Designing a minibinder for major strawberry allergen Fra a 1-B-like from Lycium

Target sequence: MRGMKGEIVLNIPAEKAWEMYRDNDKISRVNPQMLSKAEYIQGEGEPGTLRRLQLGPALSSYVKQSVEKIEKVEEGRSVTYQVTDGDLRKMYNPYRVTFSFIPVRGSNKQCVAEWKAEYEPITPTIPAPEQARDAALSFLKLFEKTEIHAL

Starting binder sequence: MVKEKAKELFELIEQGEDNEEEVKDFVRDILEEDPTFLHPEDQRYFRAYLNTSPPNSEPIYSILKELLS

This is the structural model for those sequences.
């Protein structure tokens, strides 16, 4: 089992980033060029829930869609899921991701968003998922935009 | 010593003459030399700082001020 991590600072509180990540309507409005739709096709967000993501034109040459099975929820903190279908499943099996939103010590205005992957490439020539990491972090950074975060 | 690098970074930010890449070079050097110089949550912030553009150096300054005092 191989691992990869990425971290980025968001200029919003961890609670707001968490609420946005967990709300399929909100994340579908963040940047339709990257993510056009997120929806639960089974369940309501608890472990065992299936979520389908349809990626937008900015990412569709890499990944057009993904189905995620939620494995663990640490309320207000992190979600772990395994990709069970879609284009990433053709490159990696397993492919398990944990997203975390971690408060910054001494600050109520920022958090660290963390992407962590556990994965195995289906063939030895498939590179580590740096492209997926970079796309995920770039998307999460957009959570800090005020027009989509009505406070 | 990592403490000397931390002191240089602190002074750089304090004088307002820092730039993004110069701060990131110091952050990277500190993490490579001895990450345990930092509390675990501060280590995470330093790592996140490297991936952030434009970054905010105020938390770096505050962290270093506490550790160097």
């Amino acid at each position: 089992m191989r691992g990869m991590k990425g971290e980025i600072v968001l200029n919003i509180p961890a609670e707001k980033a968490w609420e946005m990540y967990r709300d399929n309507d909100k994340i579908s409005r963040v940047n339709p060029q990257m993510l056009s739709k997120a929806e639960y096709i089974q369940g309501e967000g608890e472990p065992g829930t299936l979520r389908r993501l349809q990626l937008g034109p900015a990412l569709s040459s890499y990944v057009k869609q993904s189905v995620e099975k939620i494995e663990k929820v640490e309320e207000g903190r992190s979600v772990t899921y395994q990709v069970t279908d879609g284009d990433l499943r053709k490159m990696y099996n397993p492919y398990r991701v944990t997203f975390s939103f971690i408060p910054v010590r001494g600050s109520n205005k920022q958090c660290v968003a963390e992407w962590k992957a556990e994965y195995e490439p289906i063939t030895p020539t498939i590179p580590a998922p740096e492209q997926a990491r970079d796309a995920a972090l770039s998307f999460l950074k957009l959570f800090e935009k005020t027009e989509i975060h009505a406070l | 010593m990592v403490k000397e690098k931390a002191k240089e970074l602190f002074e750089l930010i304090e004088q307002g003459e820092d730039n993004e890449e110069e701060v990131k070079d110091f952050v990277r050097d500190i993490l490579e030399e001895d990450p345990t110089f930092l509390h675990p949550e501060d280590q995470r912030y330093f790592r996140a700082y490297l991936n952030t553009s434009p970054p905010n150096s105020e938390p770096i300054y505050s962290i270093l001020k506490e550790l160097l005092s």

All structures and binding outcomes here come from prediction, and none has been measured.

1. Up, down or flat: how do Thr52Ser and Pro59His affect the starting binder's predicted binding?

Result: Up, by a lot. Serine in the loop at 52 keeps the hydrogen bond to the backbone of target Val9 but loses threonine's side-on contact. In helix 4, proline only grazed target Gln110, whereas histidine rests against target Val104, plausibly covering more nonpolar surface. Binder Tyr45 also gains a hydrogen bond to Gln110. Both changes carry forward.

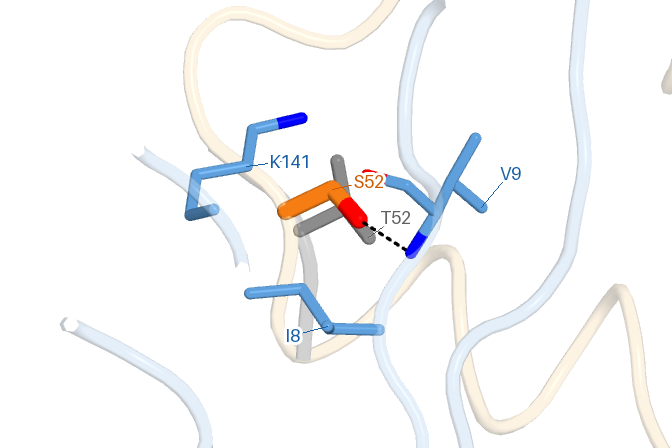
Thr52Ser near target Ile8, Val9 and Lys141, with the old side chain gray, the new one orange and target residues blue. These views use one predicted model apiece and draw its polar contacts as dashes; the description keeps to bonds found in a majority of the models.

2. Does the design with Arg44His and Glu66Trp lose predicted affinity compared with the best design so far?

Result: Yes, a great deal, and it cannot be placed reliably on the target. Arg44, in helix 3, lay across target Ile102 and Val112, while Glu66, in helix 4, formed a salt bridge with target Arg105. Histidine lacks arginine's reach and tryptophan has no charge, so either could contribute.

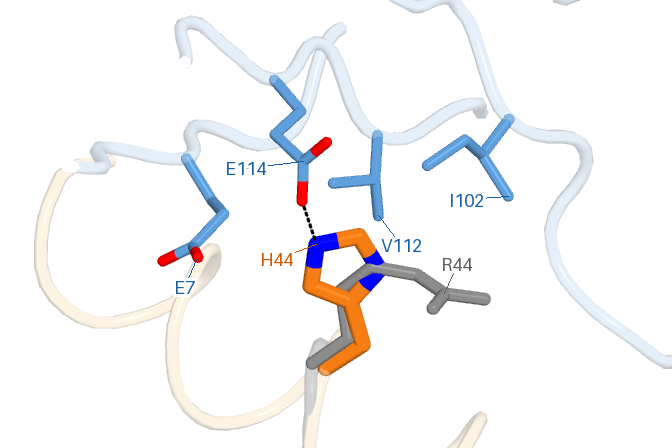
Arg44His with target Glu7, Ile102, Val112 and Glu114.

3. Are Glu41Met and His59Lys together predicted to be affinity-enhancing, affinity-reducing or affinity-neutral?

Result: Strongly affinity-reducing. Methionine in helix 3 touches target Arg105 but gives up glutamate's salt bridge. Lys59 keeps the contact with target Val104 and adds a hydrogen bond to the Arg105 backbone. Removing a negative charge and adding a positive one near that arginine may outweigh the new bond.

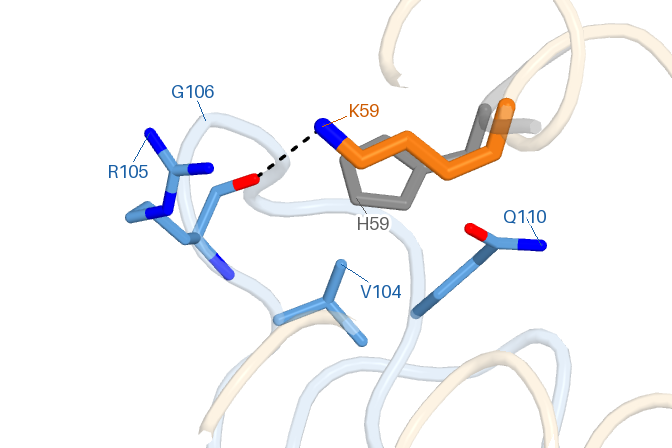
His59Lys with target Val104, Arg105, Gly106 and Gln110.

4. Plainly, is pairing Glu20Ala with His59Glu expected to help or harm binding?

Result: Harm. Position 20, in helix 2, has no lasting contact with the target as either residue. Glu59 still meets target Val104, as histidine did, so the contacts leave the loss unexplained. A carboxylate may suit that nonpolar neighbour less well than a ring.

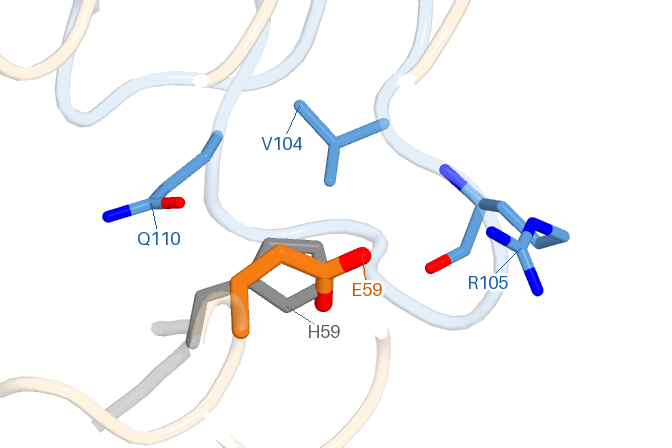
His59Glu with target Val104, Arg105 and Gln110.

5. Do Ser52Thr and Tyr61Lys send predicted binding up, send it down or leave it flat?

Result: Up. Threonine keeps the backbone hydrogen bond and rests against target Val9 again, presumably through its extra methyl group. Position 61, in helix 4, stays clear of the target, though an indirect effect is possible. Binder His59 gains a hydrogen bond to the backbone of target Arg105. Both changes are kept, so the best design so far differs from the start by Pro59His and Tyr61Lys.

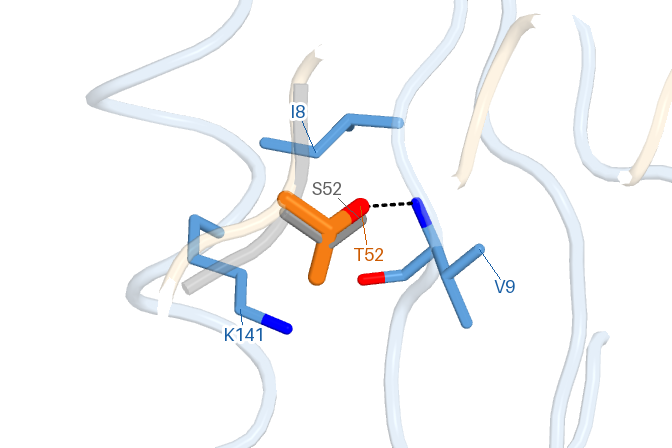
Ser52Thr with target Ile8, Val9 and Lys141.

6. Is any predicted affinity lost with His39Tyr and Arg44Lys?

Result: Yes, affinity is lost. Loop residue 39 only brushes target Arg105 before and after. Lys44 keeps the contact with target Ile102 and gains a salt bridge to target Glu114, but it leaves Val112 and sits near the target's positive Lys5. Charge alone seems a poor substitute for arginine's coverage of the nonpolar pair.

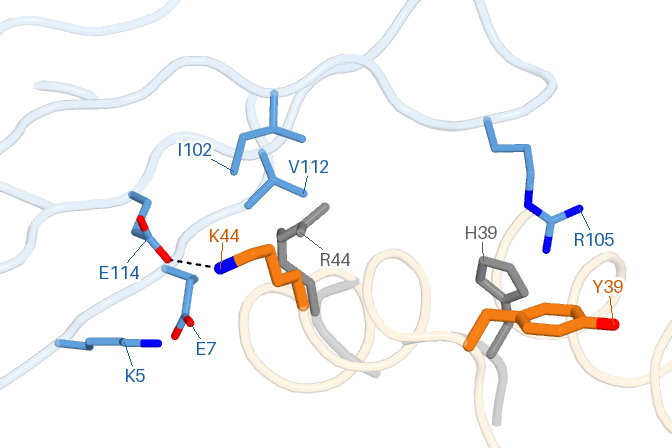
Arg44Lys and His39Tyr with target Lys5, Glu7, Ile102, Arg105, Val112 and Glu114.

7. How does the prediction class Arg47Ile with Glu66Ala: affinity-enhancing, affinity-reducing or affinity-neutral?

Result: Affinity-neutral. Isoleucine in helix 3 still touches target Glu7, shedding both arginine's salt bridge to it and the like-charge approach to target Lys5. Ala66 loses the salt bridge to target Arg105, while binder His39 and His59 gain contacts with Arg105 and Gly106, respectively. Gains and losses may cancel, and neither change is kept.

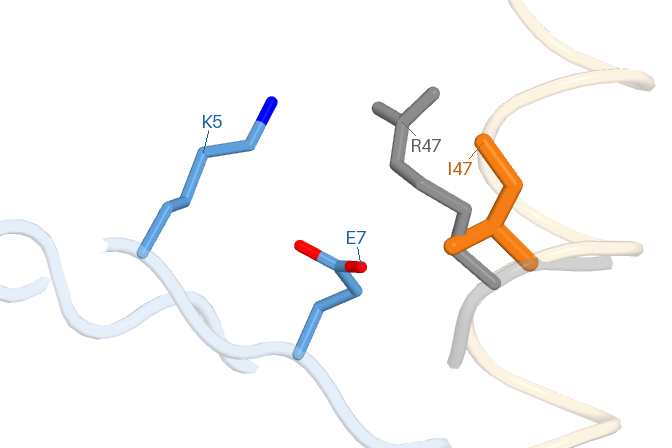
Arg47Ile with target Lys5 and Glu7.

8. Do Arg44Lys and Ala48Asn help or harm modelled binding?

Result: They harm it greatly, leaving no dependable binding position. Ala48, in helix 3, nestled against target Glu7, Ile8 and Val112, where a larger, polar asparagine may not fit. Arg44's cover of target Ile102 and Val112 goes too, so the loss cannot be assigned to one change.

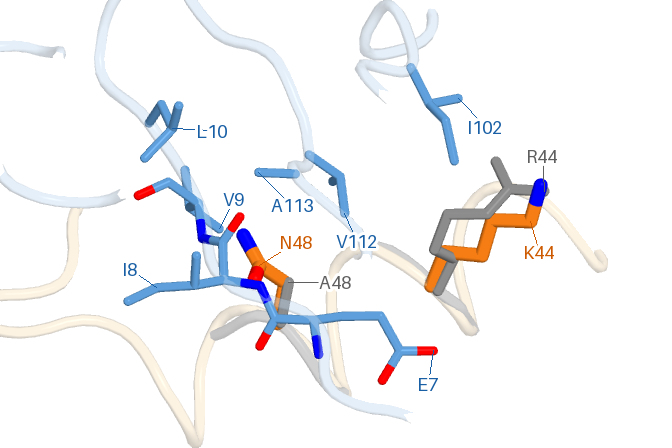
Ala48Asn and Arg44Lys laid onto the earlier design's pose, with target Glu7, Ile8, Val9, Ile102 and Val112 among the residues drawn.

9. With Arg44Lys and Tyr45His, is computed binding up, down or flat?

Result: Far down. The binder adopts a different pose, in which neither new residue keeps in touch with the target. Tyr45, in helix 3, spanned target Val9, Val104 and Gln110 and hydrogen-bonded to the last. Histidine's smaller ring probably cannot do both jobs, and arginine's neighbouring contacts vanish at the same time.

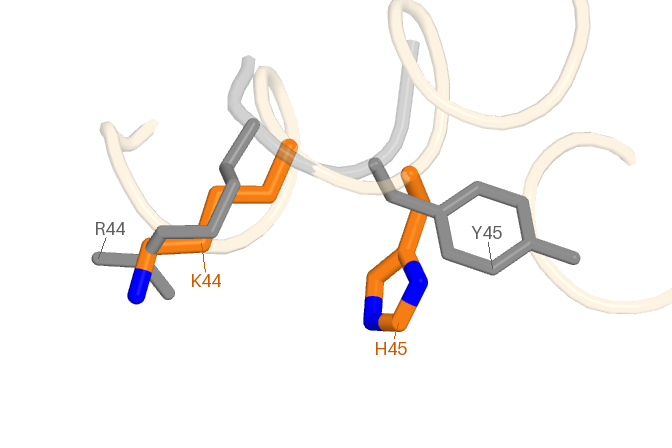
Tyr45His and Arg44Lys, with the old binder laid onto the new pose and no target residue close enough to draw.

10. Does the design carrying Arg47Tyr and Asn56His lose predicted affinity?

Result: Yes, it does. Tyrosine gives up the salt bridge to target Glu7 and only grazes that residue. In the loop, His56 brushes target Asn11 as well as Gln110, which asparagine already skimmed. These light contacts do not show which change is responsible.

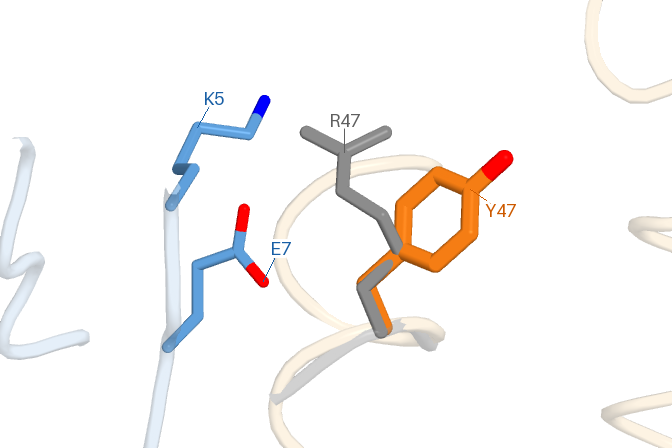
Arg47Tyr with target Lys5 and Glu7.

11. Categorise the predicted effect of Arg44Leu with Arg47Tyr: affinity-enhancing, affinity-reducing or affinity-neutral?

Result: Affinity-reducing. Leucine keeps the contacts with target Ile102 and Val112 and adds one with Glu7. Tyr47 also lies against Glu7, without a salt bridge. Nonpolar contact therefore seems insufficient here, perhaps because losing both arginines leaves the acidic Glu7 without a positive partner.

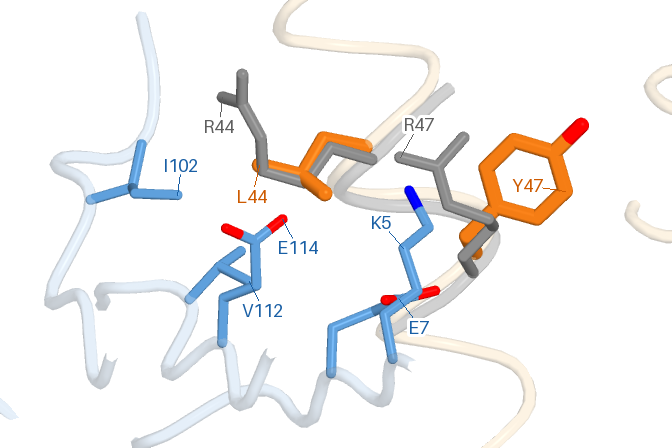
Arg44Leu and Arg47Tyr with target Lys5, Glu7, Ile102, Val112 and Glu114.

12. Would Tyr45Lys and Ala48Val be expected to help binding or harm it?

Result: Harm it, and the pose changes. Lys45 holds none of tyrosine's contacts with target Val9, Val104 and Gln110. Val48 leaves alanine's place by target Glu7, Ile8 and Val112 and meets the target's Glu44 instead. Losing the aromatic ring, crowding a tight spot, or both could explain the move.

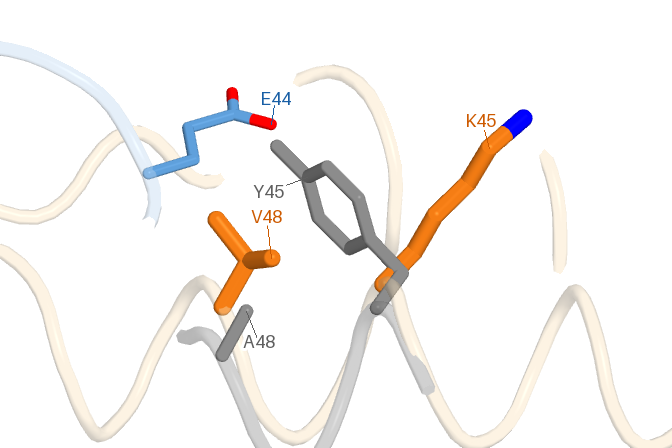
Ala48Val and Tyr45Lys with target Glu44, the old binder laid onto the new pose.

13. Up, down or flat: where do Glu41Asp and Pro54Gly take predicted binding?

Result: Up. In the best design so far, Glu41 only skims target Arg105. The shorter aspartate settles against it with the same negative charge, and binder His39 now rests there too. Loop position 54 makes no lasting contact either way, though glycine's flexibility might help the binder adjust. Both changes carry forward.

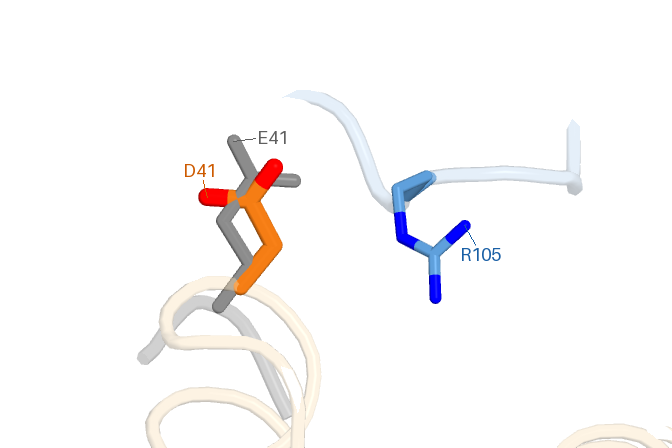
Glu41Asp with target Arg105.

14. Do Asp42Pro and Arg44Glu cost the binder predicted affinity?

Result: Yes, heavily, and no trustworthy pose emerges. Proline removes Asp42's salt bridge to target Arg105 and may distort helix 3. Glutamate replaces the arginine that covered target Ile102 and Val112, reversing the charge near the target's Glu7 and Glu114. Either could be disruptive.

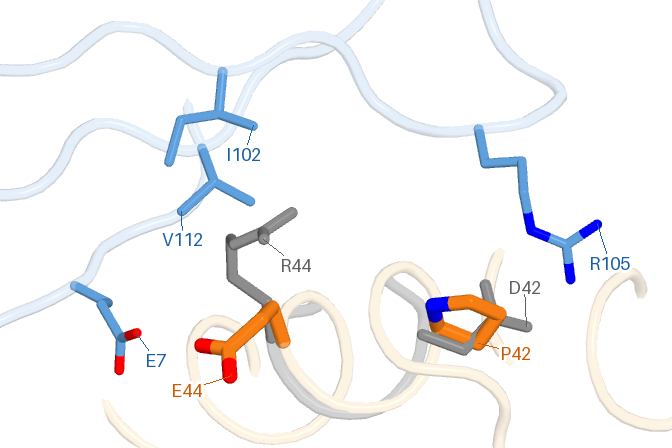
Arg44Glu and Asp42Pro laid onto the earlier design's pose, with target Glu7, Ile102, Arg105 and Val112.

15. Is Asp41Trp with Asn51His modelled as affinity-enhancing, affinity-reducing or affinity-neutral?

Result: Affinity-reducing. Tryptophan still lies against target Arg105 but offers no opposite charge, and binder His39 loses its contact there. In helix 3, His51 only brushes target Glu7 and Ile8, without asparagine's hydrogen bond to the Glu7 backbone. Both lost polar features are possible causes.

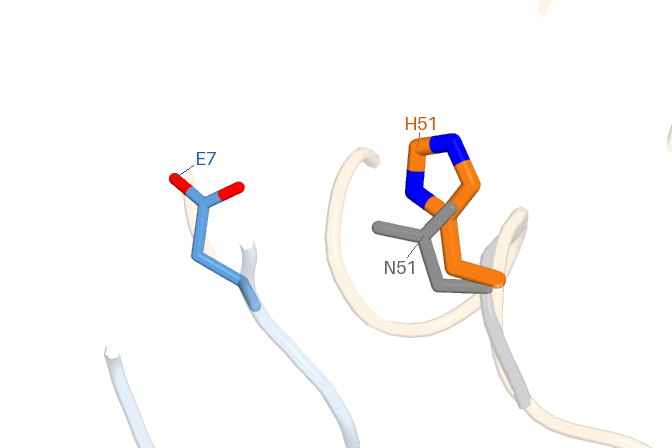
Asn51His with target Glu7.

16. Put plainly, do Arg47Tyr and Asn51Ala help or harm predicted binding?

Result: Neither, really, and they are not kept. The salt bridge to target Glu7 and the hydrogen bond to its backbone both go, leaving Tyr47 grazing Glu7 and Ala51 grazing Glu7 and Ile8. The contacts do not explain this tolerance. It suggests that neither bond is essential, and that the other changes may have mattered in designs 10, 11 and 15.

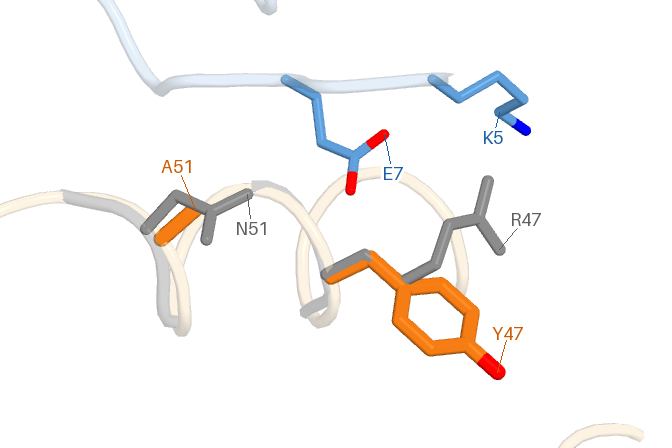
Arg47Tyr and Asn51Ala with target Lys5 and Glu7.

17. Is predicted binding up, down or flat after Tyr45Glu and Glu66Lys?

Result: Sharply down, with no reliable placement on the target. Glutamate removes the ring that spanned target Val9, Val104 and Gln110, putting a charge by the two valines. Glu66 was only brushing target Arg105, but lysine could repel it. Losing tyrosine is the likelier cause, though no design tests that alone.

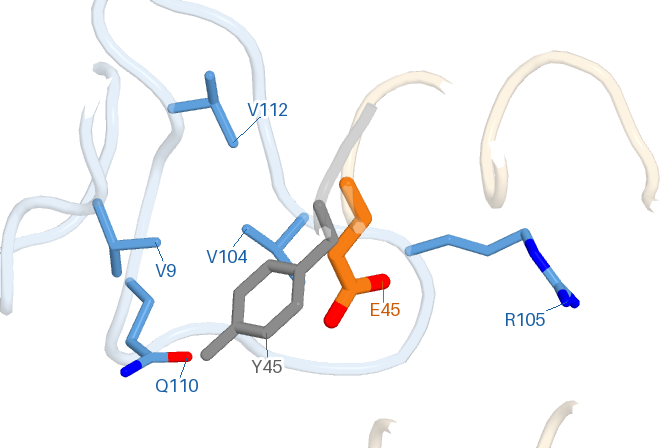
Tyr45Glu laid onto the earlier design's pose, with target Val9, Val104, Arg105, Gln110 and Val112.

The best design overall is design 13, which differs from the start by Glu41Asp, Pro54Gly, Pro59His and Tyr61Lys. It is predicted to bind far better than the starting binder, with a confidently modelled interface.

Final binder sequence: MVKEKAKELFELIEQGEDNEEEVKDFVRDILEEDPTFLHPDDQRYFRAYLNTSGPNSEHIKSILKELLS

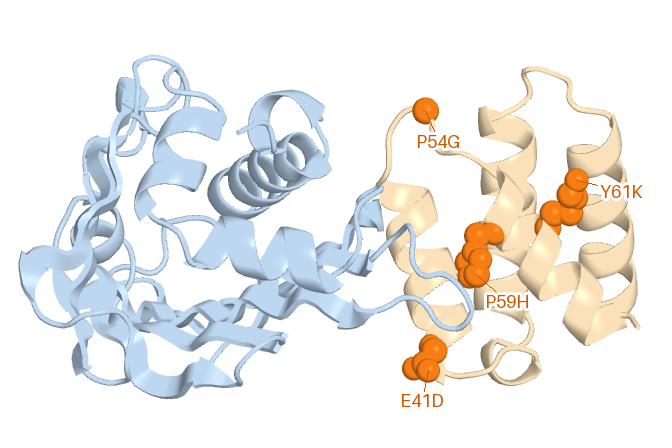
The whole final complex, with the target pale blue, the binder pale orange and side chains that differ from the start as orange spheres.

What does this target want from a binder? The predictions favor a helix laid against the target's strands, with Arg44 across Ile102 and Val112, Tyr45 spanning Val9, Val104 and Gln110, and a small Ala48 beside Glu7, Ile8 and Val112. Every design that replaced one of these fared worse, although each carried a second change.

Around that core, they favor Thr52 against target Val9, His59 against target Val104 and the Arg105 backbone, and acidic Asp41 and Asp42 joining His39 around Arg105. Binder Arg47 and Asn51 bond to target Glu7 but appear more replaceable, as does Glu66. The predictions argue against enlarging position 48, giving up the tyrosine at 45 or the arginine at 44, and stripping negative charge from positions 41 and 42.